Mutating an antibody Fv against endodeoxyribonuclease RusA

A tryptophan, set in a helix among charged and aliphatic side chains, is the landmark of this site on endodeoxyribonuclease RusA from Sphingomonadaceae. The binder is an antibody Fv, numbered sequentially along each chain. Every structure and binding effect here is computed rather than measured.

Target sequence: MTPLSLPWPPKELNPNSTAPLRAKMSAKKSYRELCWGLSLSRKGSVPDGPLRLILTFCPPDRRARDDDNMLASFKHGRDGLALALGINDGRFRTSFTVGDVVPGGAVLVEVEPA

Starting Fv: VH: EVKLHQSGAELVNPGASVKISCKAPGYTFTNFVIEWVKQRPGHGLEWIGEIYPGSGFTNYNEKFKDKATFTADTSSNTAYMQLSSLTSDDSAVYYCAKGNEGYWGQGTTVTVSS VL: DIELTQSPSSMYASLGERVTITCKASQDISNYLNWFQQKPGKSPKTLIYHANKLDDGVPSRFSGSGSGQDYSLIISSLEFEDMGIYYCLQDFFFTNTFGGGTKLELK

A model of the two together, with the target as the first chain:
């Protein structure tokens, strides 16, 4: 699969966010659908069998961030990605790293055989 | 305050195009989807589609994919819907909304002359 | 395509009466179901989101219930200002669909 660049998760999806529940739910739906739509171009290019999902979080600035919070913020984008590729949870092993700062941030995604 | 304001009523000829604006201040415009909805007299509400202003990604109801085109201008926090090749079936009130959170524009009446 | 079948299409009810409006989805929509009220000449107003959560400023006589494919809007004791048209909307992944609407009129 050709590597994919997904947008950085909205701040409302951070577990520490104090945004109203309606805004959090709206942001969750929006981010999931966005990542689904951006991932559709990769449908059918996924290897058979067990998969490794490799995430590189490229933050929008140099602020220190909690790794668990970055993963949690991305969860709904990951759900959209998986749906677009036709992949269920049983096929994924996920690993991640933190990459360089990128203006606006990004989450780089690679999928390879486990 | 989240407050969506739409452009004014339009009277247009068959076969022409119209562009409706939806100004959406009071929140992070790029983080939430803008929904577009049609209401013909006596026909209830129809979902036209949505735009994610930060990326420009669009998702259309199949019925409207050849009728409506969505754009957004993030410098002015404004979403747009263009309706093309207008017919009498396009005469309706059109709404924009911030996701499904209950922040709706006031509606724009489009009347296609016979 | 997810279809919503909203029932009834219209009804008459008396002040103080308990009113129930139903919305049936063609597939499981996992509580991604919203309820709106619309008065003549006005934009829709959200009442209930995510099947059973009351929107801010909505009177407590309104409630939502259901799961899977079957959902209901309940008005526990009808008041004069509750007249109007009610719509359900599903916003499950990648599609949105409105129900056909329910016109609620005073008996």
């Amino acid at each position: 699969m050709t590597p994919l660049s997904l947008p950085w998760p909205p701040k409302e999806l951070n577990p520490n966010s104090t945004a109203p529940l309606r805004a959090k739910m709206s942001a969750k739906k929006s981010y999931r659908e966005l990542c689904w739509g951006l991932s559709l171009s990769r449908k059918g290019s996924v290897p058979d069998g067990p998969l490794r999902l490799i995430l590189t979080f490229c933050p929008p600035d140099r602020r220190a961030r909690d790794d668990d919070n970055m993963l949690a913020s991305f969860k709904h984008g990951r759900d959209g990605l998986a749906l677009a590729l036709g992949i269920n949870d049983g096929r994924f092993r996920t690993s991640f790293t933190v990459g360089d700062v990128v203006p606006g941030g990004a989450v780089l995604v690679e999928v390879e055989p486990a | 305050e989240v407050k969506l304001h739409q452009s004014g009523a339009e009277l247009v000829n068959p076969g022409a195009s119209v562009k409706i604006s939806c100004k959406a201040p009071g929140y992070t415009f790029t983080n939430f989807v803008i929904e577009w909805v049609k209401q013909r007299p006596g026909h209830g509400l129809e979902w036209i589609g949505e735009i994610y202003p930060g990326s420009g990604f669009t998702n259309y109801n199949e019925k409207f994919k050849d009728k409506a085109t969505f754009t957004a201008d993030t410098s002015s926090n404004t979403a747009y819907m263009q309706l093309s090749s207008l017919t009498s079936d396009d005469s309706a009130v059109y709404y924009c909304a911030k996701g499904n959170e209950g922040y709706w524009g006031q509606g724009t009446t489009v009347t296609v002359s016979s | 395509d997810i279809e919503l079948t909203q029932s009834p299409s219209s009804m008459y009810a008396s002040l103080g009466e308990r009113v129930t409006i139903t919305c049936k989805a063609s597939q499981d929509i996992s509580n991604y179901l919203n309820w709106f009220q619309q008065k003549p000449g006005k934009s829709p107003k959200t009442l209930i989101y995510h099947a059973n959560k009351l929107d801010d400023g909505v009177p407590s006589r309104f409630s939502g219930s259901g799961s899977g494919q079957d959902y209901s809007l309940i008005i526990s004791s009808l008041e004069f200002e509750d007249m109007g048209i009610y719509y359900c909307l599903q916003d499950f992944f990648f599609t949105n669909t409105f129900g056909g609407g329910t016109k609620l009129e005073l008996k």

Each trial mutates the parent, meaning the best design so far.

1. Light-chain D55->S replaces a CDR-L2 aspartate that lies against target R22 and forms a salt bridge with it. The predicted consequence is that binding worsens. The serine cannot be placed reliably, but a short, neutral side chain presumably cannot make up for the lost charge pair. The aspartate stays.

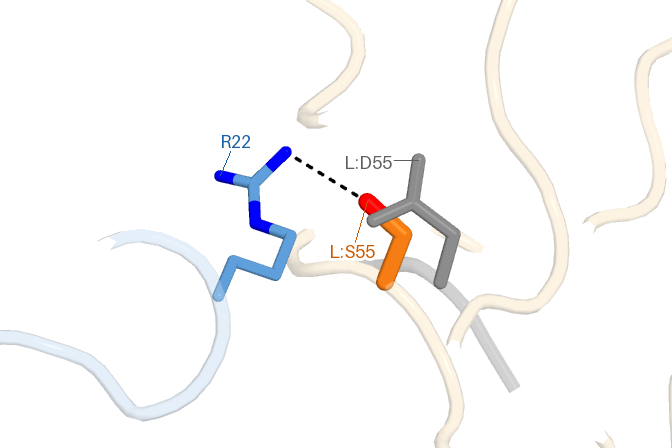
Light-chain D55->S beside target R22, with the old side chain in gray, the new one in orange and the target in blue. These views use one predicted model apiece and draw its polar contacts as dashes; the text counts only contacts that most of the models share.

2. Heavy-chain Y52->R alters a CDR-H2 tyrosine that rests on target S30, E33 and L34 and hydrogen-bonds to E33. Following this mutation, the complex shows impaired predicted binding, and the parent is retained. The arginine's position is uncertain. Although its charge could complement the glutamate, this stretch of helix may prefer a flat ring to a flexible chain.

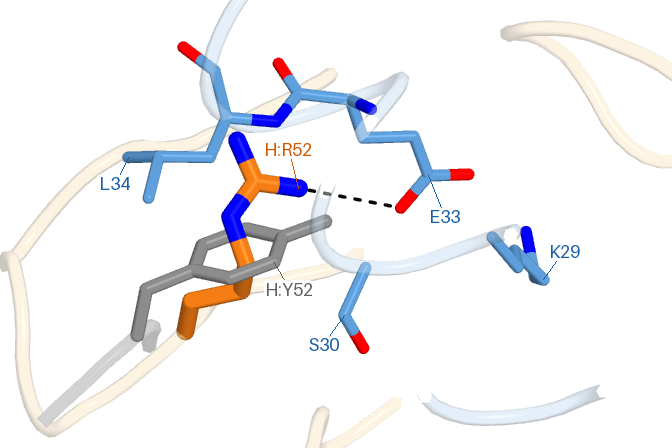
Heavy-chain Y52->R with target K29, S30, E33 and L34.

3. Light-chain Y49->L changes a framework residue touching target L21, R22 and M25. With leucine in place, computed binding stays about level. The leucine reaches only L21 and R22, while heavy-chain E101 picks up target M25 and the hydrogen bonds around CDR-H3 rearrange. These shifts may offset one another, and the mutation is not carried forward.

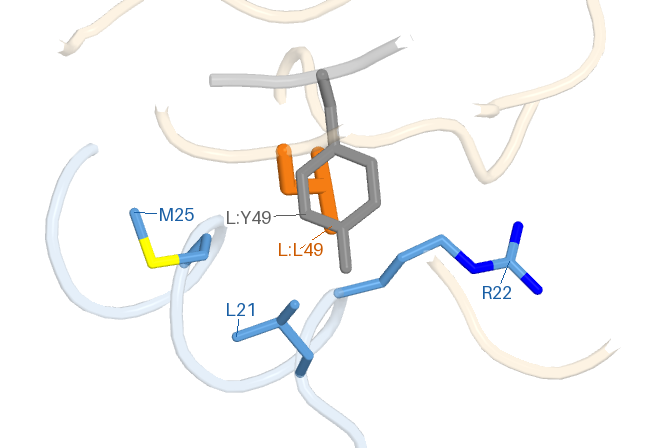
Light-chain Y49->L with target L21, R22 and M25.

4. Heavy-chain F57->N swaps out a CDR-H2 ring lying over target G37. The mutation is predicted to make the Fv bind worse and is dropped. No dependable pose emerges. A glycine leaves the helix backbone exposed, and a broad nonpolar ring probably covers it better than a small amide does.

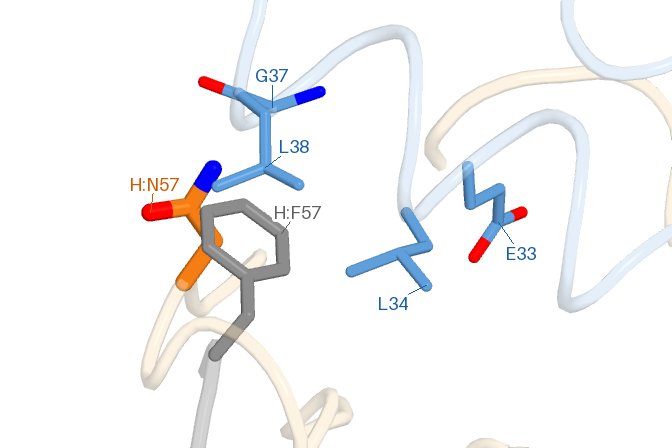
Heavy-chain F57->N with target E33, L34, G37 and L38.

5. Heavy-chain G102->A adds a methyl group to a CDR-H3 glycine that only grazes target R22. The Fv bearing it underperforms the parent in predicted binding, so glycine stays. The mutant's geometry is unsettled, but the loop may lack room for a side chain or need a backbone shape that favors glycine.

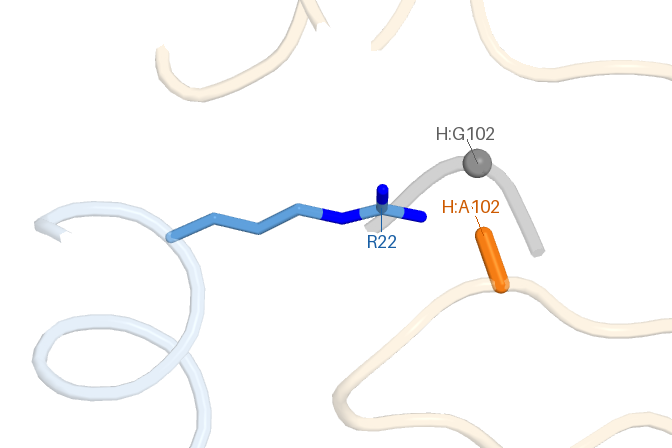
Heavy-chain G102->A beside target R22.

6. Heavy-chain N31->Y comes with light-chain F92->Y. The CDR-H1 asparagine touches target P10 and hydrogen-bonds to E12, while the CDR-L3 phenylalanine has no lasting contact. For this pair, the prediction is that binding improves, and both enter the parent. Heavy-chain Y31 spreads over target P7, P9, P10, Y31 and L34 and hydrogen-bonds to the W8 backbone, whereas light-chain Y92 just brushes target K29. Backbone hydrogen bonds to target S30 and R22 are lost, along with some packing on R22. Covering the proline-rich patch is the likelier source of the gain, though neither mutation is tested alone.

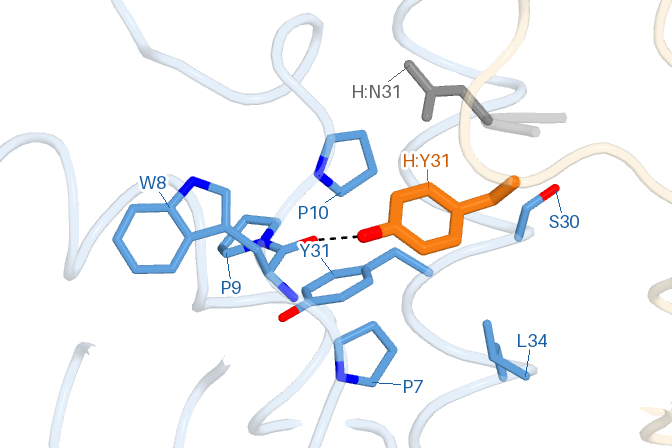
Heavy-chain N31->Y with target P7, W8, P9, P10, Y31 and L34.

7. Light-chain Y32->F and F94->L change a CDR-L1 tyrosine that skims target K28 and a CDR-L3 phenylalanine that meets target W36 and makes a backbone hydrogen bond to E33. Following both mutations, modelled binding is essentially unchanged, and neither is kept. Light-chain F32 leans on target K29, while L94 keeps the backbone bond and contacts target E33 and W36. Leucine may supply enough nonpolar surface to stand in for the ring.

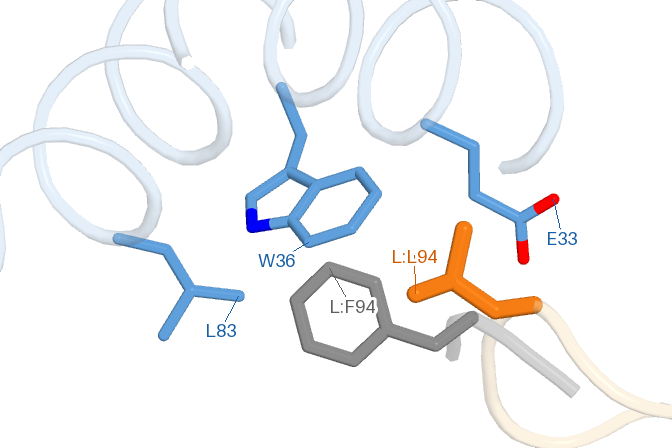
Light-chain F94->L with target E33, W36 and L83.

8. Heavy-chain G102->D, at the edge of target R22, is paired with light-chain D91->Y, which replaces a CDR-L3 aspartate lying against target K29. With both in place, predicted binding falls steeply, and the parent stands. Neither new residue can be located with confidence. Losing the glycine and removing an acid beside a lysine could each contribute.

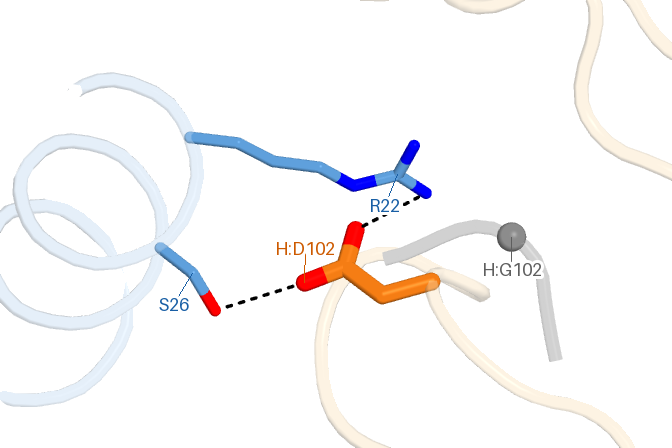
Heavy-chain G102->D with target R22 and S26.

9. Heavy-chain N100->D puts a charge on a CDR-H3 residue that makes a backbone hydrogen bond to target R22. The mutation is expected to make the Fv bind better, and it joins the parent. The aspartate keeps that bond and adds one to target S26. With little change in shape, a carboxylate probably offers a stronger hydrogen-bond acceptor and suits the positive surroundings of target R22 and K29.

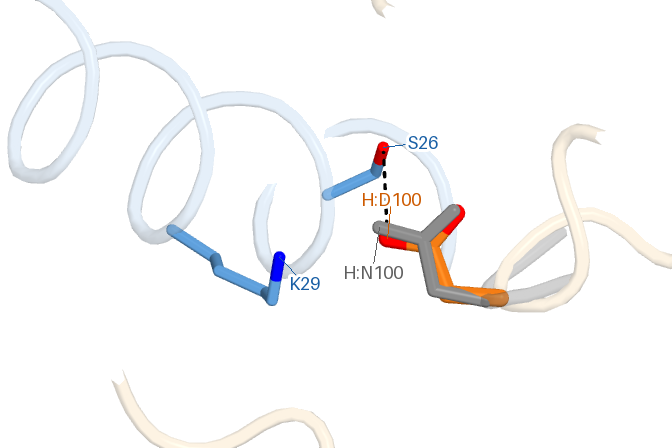
Heavy-chain N100->D with target S26 and K29.

10. Heavy-chain Y52->F removes the hydroxyl from the ring on target S30, E33 and L34, and light-chain N31->D changes a CDR-L1 residue with no persistent contact. The Fv bearing both outperforms the parent in computed binding and replaces it. The phenylalanine keeps the packing but gives up the hydrogen bond to target E33, and the aspartate gains no steady partner. That bond appears dispensable, but the contacts do not explain the gain.

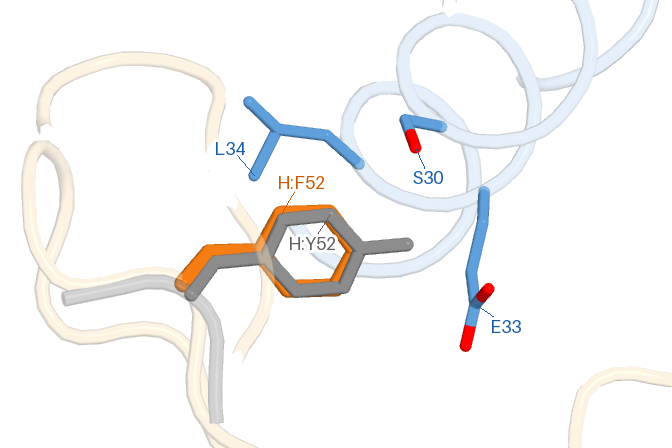
Heavy-chain Y52->F with target S30, E33 and L34.

11. Heavy-chain G102->K and light-chain F94->K replace the glycine bordering target R22 and the ring now touching target R32, E33 and W36. The predicted consequence is that binding worsens greatly, and both are discarded. There is no trustworthy pose to inspect. Each lysine could be repelled by a nearby target arginine, and every replacement of this glycine so far accompanies a loss, but the two effects cannot be separated.

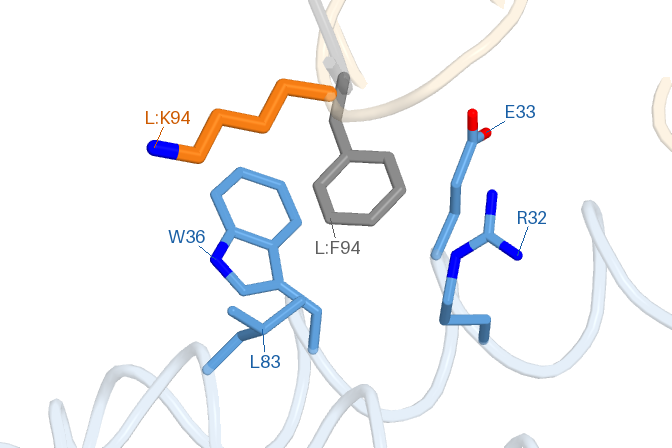
Light-chain F94->K with target R32, E33, W36 and L83.

12. Light-chain K53->Y changes a CDR-L2 lysine lying along target L21 and M25, and light-chain N96->H changes a CDR-L3 residue without a regular target partner. Following these mutations, the complex shows improved predicted binding, and both are carried forward. The tyrosine covers the same nonpolar pair, and the histidine hydrogen-bonds to target E33. Heavy-chain Y31 and light-chain Y49 also gain packing. A ring may suit that patch better than a charged chain, and the new bond may help too.

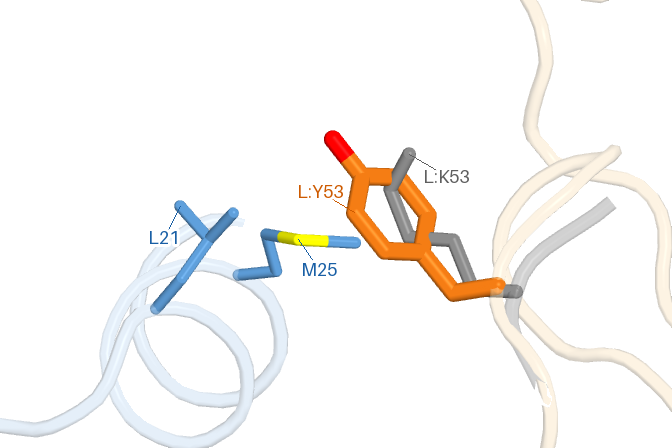
Light-chain K53->Y with target L21 and M25.

13. Light-chain F94->P replaces a ring that in this parent spans target E33, W36, G37 and L40. With proline in place, modelled binding stays roughly level, so phenylalanine remains. The proline touches target W36 and L83, and heavy-chain F57 and N59 now reach the tryptophan as well, perhaps making up for the lost surface.

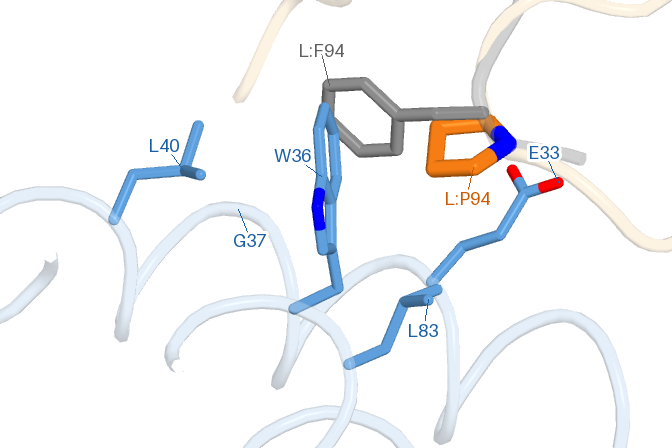
Light-chain F94->P with target E33, W36, G37, L40 and L83.

14. Heavy-chain F29->S shrinks a CDR-H1 residue that has no stable contact with the target. The Fv is predicted to bind much as before, and the mutation is not adopted. The serine does not engage the target either, which probably explains the indifference. Whether the loop folds as stably is a separate question.

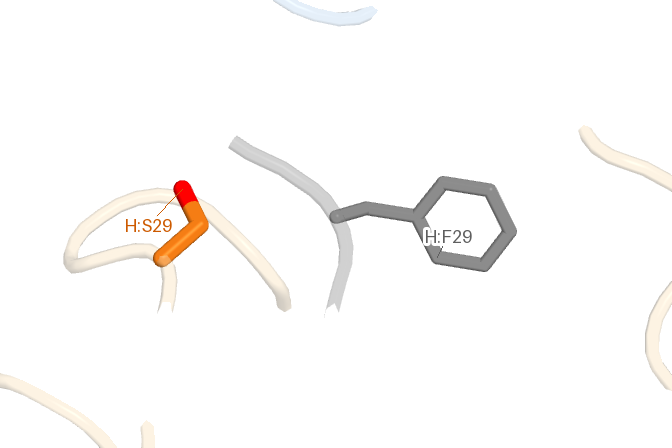
Heavy-chain F29->S, with the old binder laid onto the new pose and no target residue near enough to draw.

15. Light-chain Y92->F and H96->D alter a tyrosine that now rests on target R32, with a backbone hydrogen bond to it, and the histidine bonded to target E33. The Fv bearing them underperforms the parent in predicted binding and is set aside. Light-chain F92 only brushes the arginine, and D96 holds no steady contact. Other contacts shift, with light-chain F94 leaving target G37 and L40 for L83. Repulsion between the new aspartate and target E33 is a plausible cause, though the looser hold on R32 may also matter.

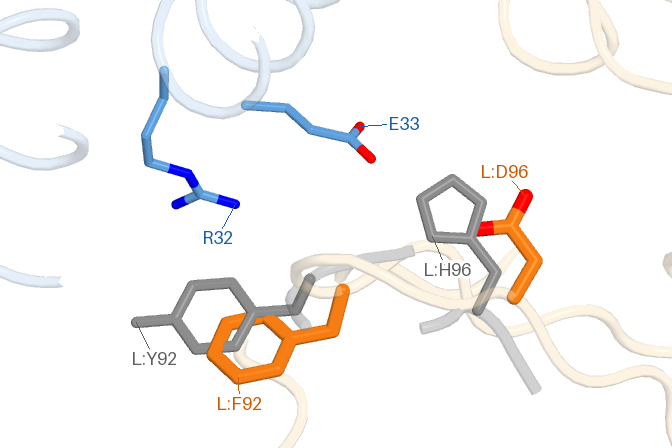
Light-chain Y92->F and H96->D with target R32 and E33.

The best design comes from trial 12. It carries heavy-chain N31->Y, Y52->F and N100->D with light-chain N31->D, K53->Y, F92->Y and N96->H. Its predicted binding is far better than that of the starting Fv, and its interface is modelled with confidence.

Final Fv: VH: EVKLHQSGAELVNPGASVKISCKAPGYTFTYFVIEWVKQRPGHGLEWIGEIFPGSGFTNYNEKFKDKATFTADTSSNTAYMQLSSLTSDDSAVYYCAKGDEGYWGQGTTVTVSS VL: DIELTQSPSSMYASLGERVTITCKASQDISDYLNWFQQKPGKSPKTLIYHANYLDDGVPSRFSGSGSGQDYSLIISSLEFEDMGIYYCLQDYFFTHTFGGGTKLELK

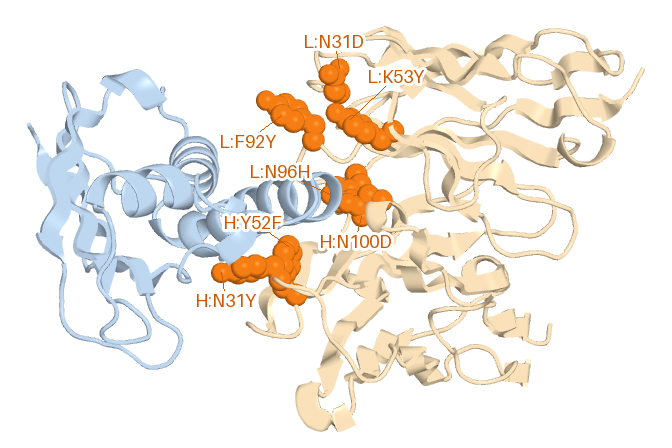
The final complex, with the target in pale blue, the binder in pale orange and side chains that differ from the start as orange spheres.

Against this target, the predictions favor aromatic rings over the nonpolar patches. Heavy-chain Y31 covers the target's proline-rich loop, heavy-chain F52 and F57 follow the helix from target S30 to L38, and light-chain Y53 covers target L21 and M25. Light-chain position 94, against target W36, appears to need nonpolar character more than a particular shape, and light-chain position 49 accepts tyrosine or leucine.

The favored polar contacts are light-chain D55 and D91 in salt bridges with target R22 and K29, heavy-chain D100 near target R22 and S26, light-chain Y92 on target R32, and light-chain H96 bonded to target E33. Of the adopted mutations, only heavy-chain N100->D is tested alone, so the rest are supported as pairs. The predictions argue against removing those acids, replacing the interface rings with small polar or charged side chains, placing an acid at light-chain position 96, or giving heavy-chain G102 a side chain.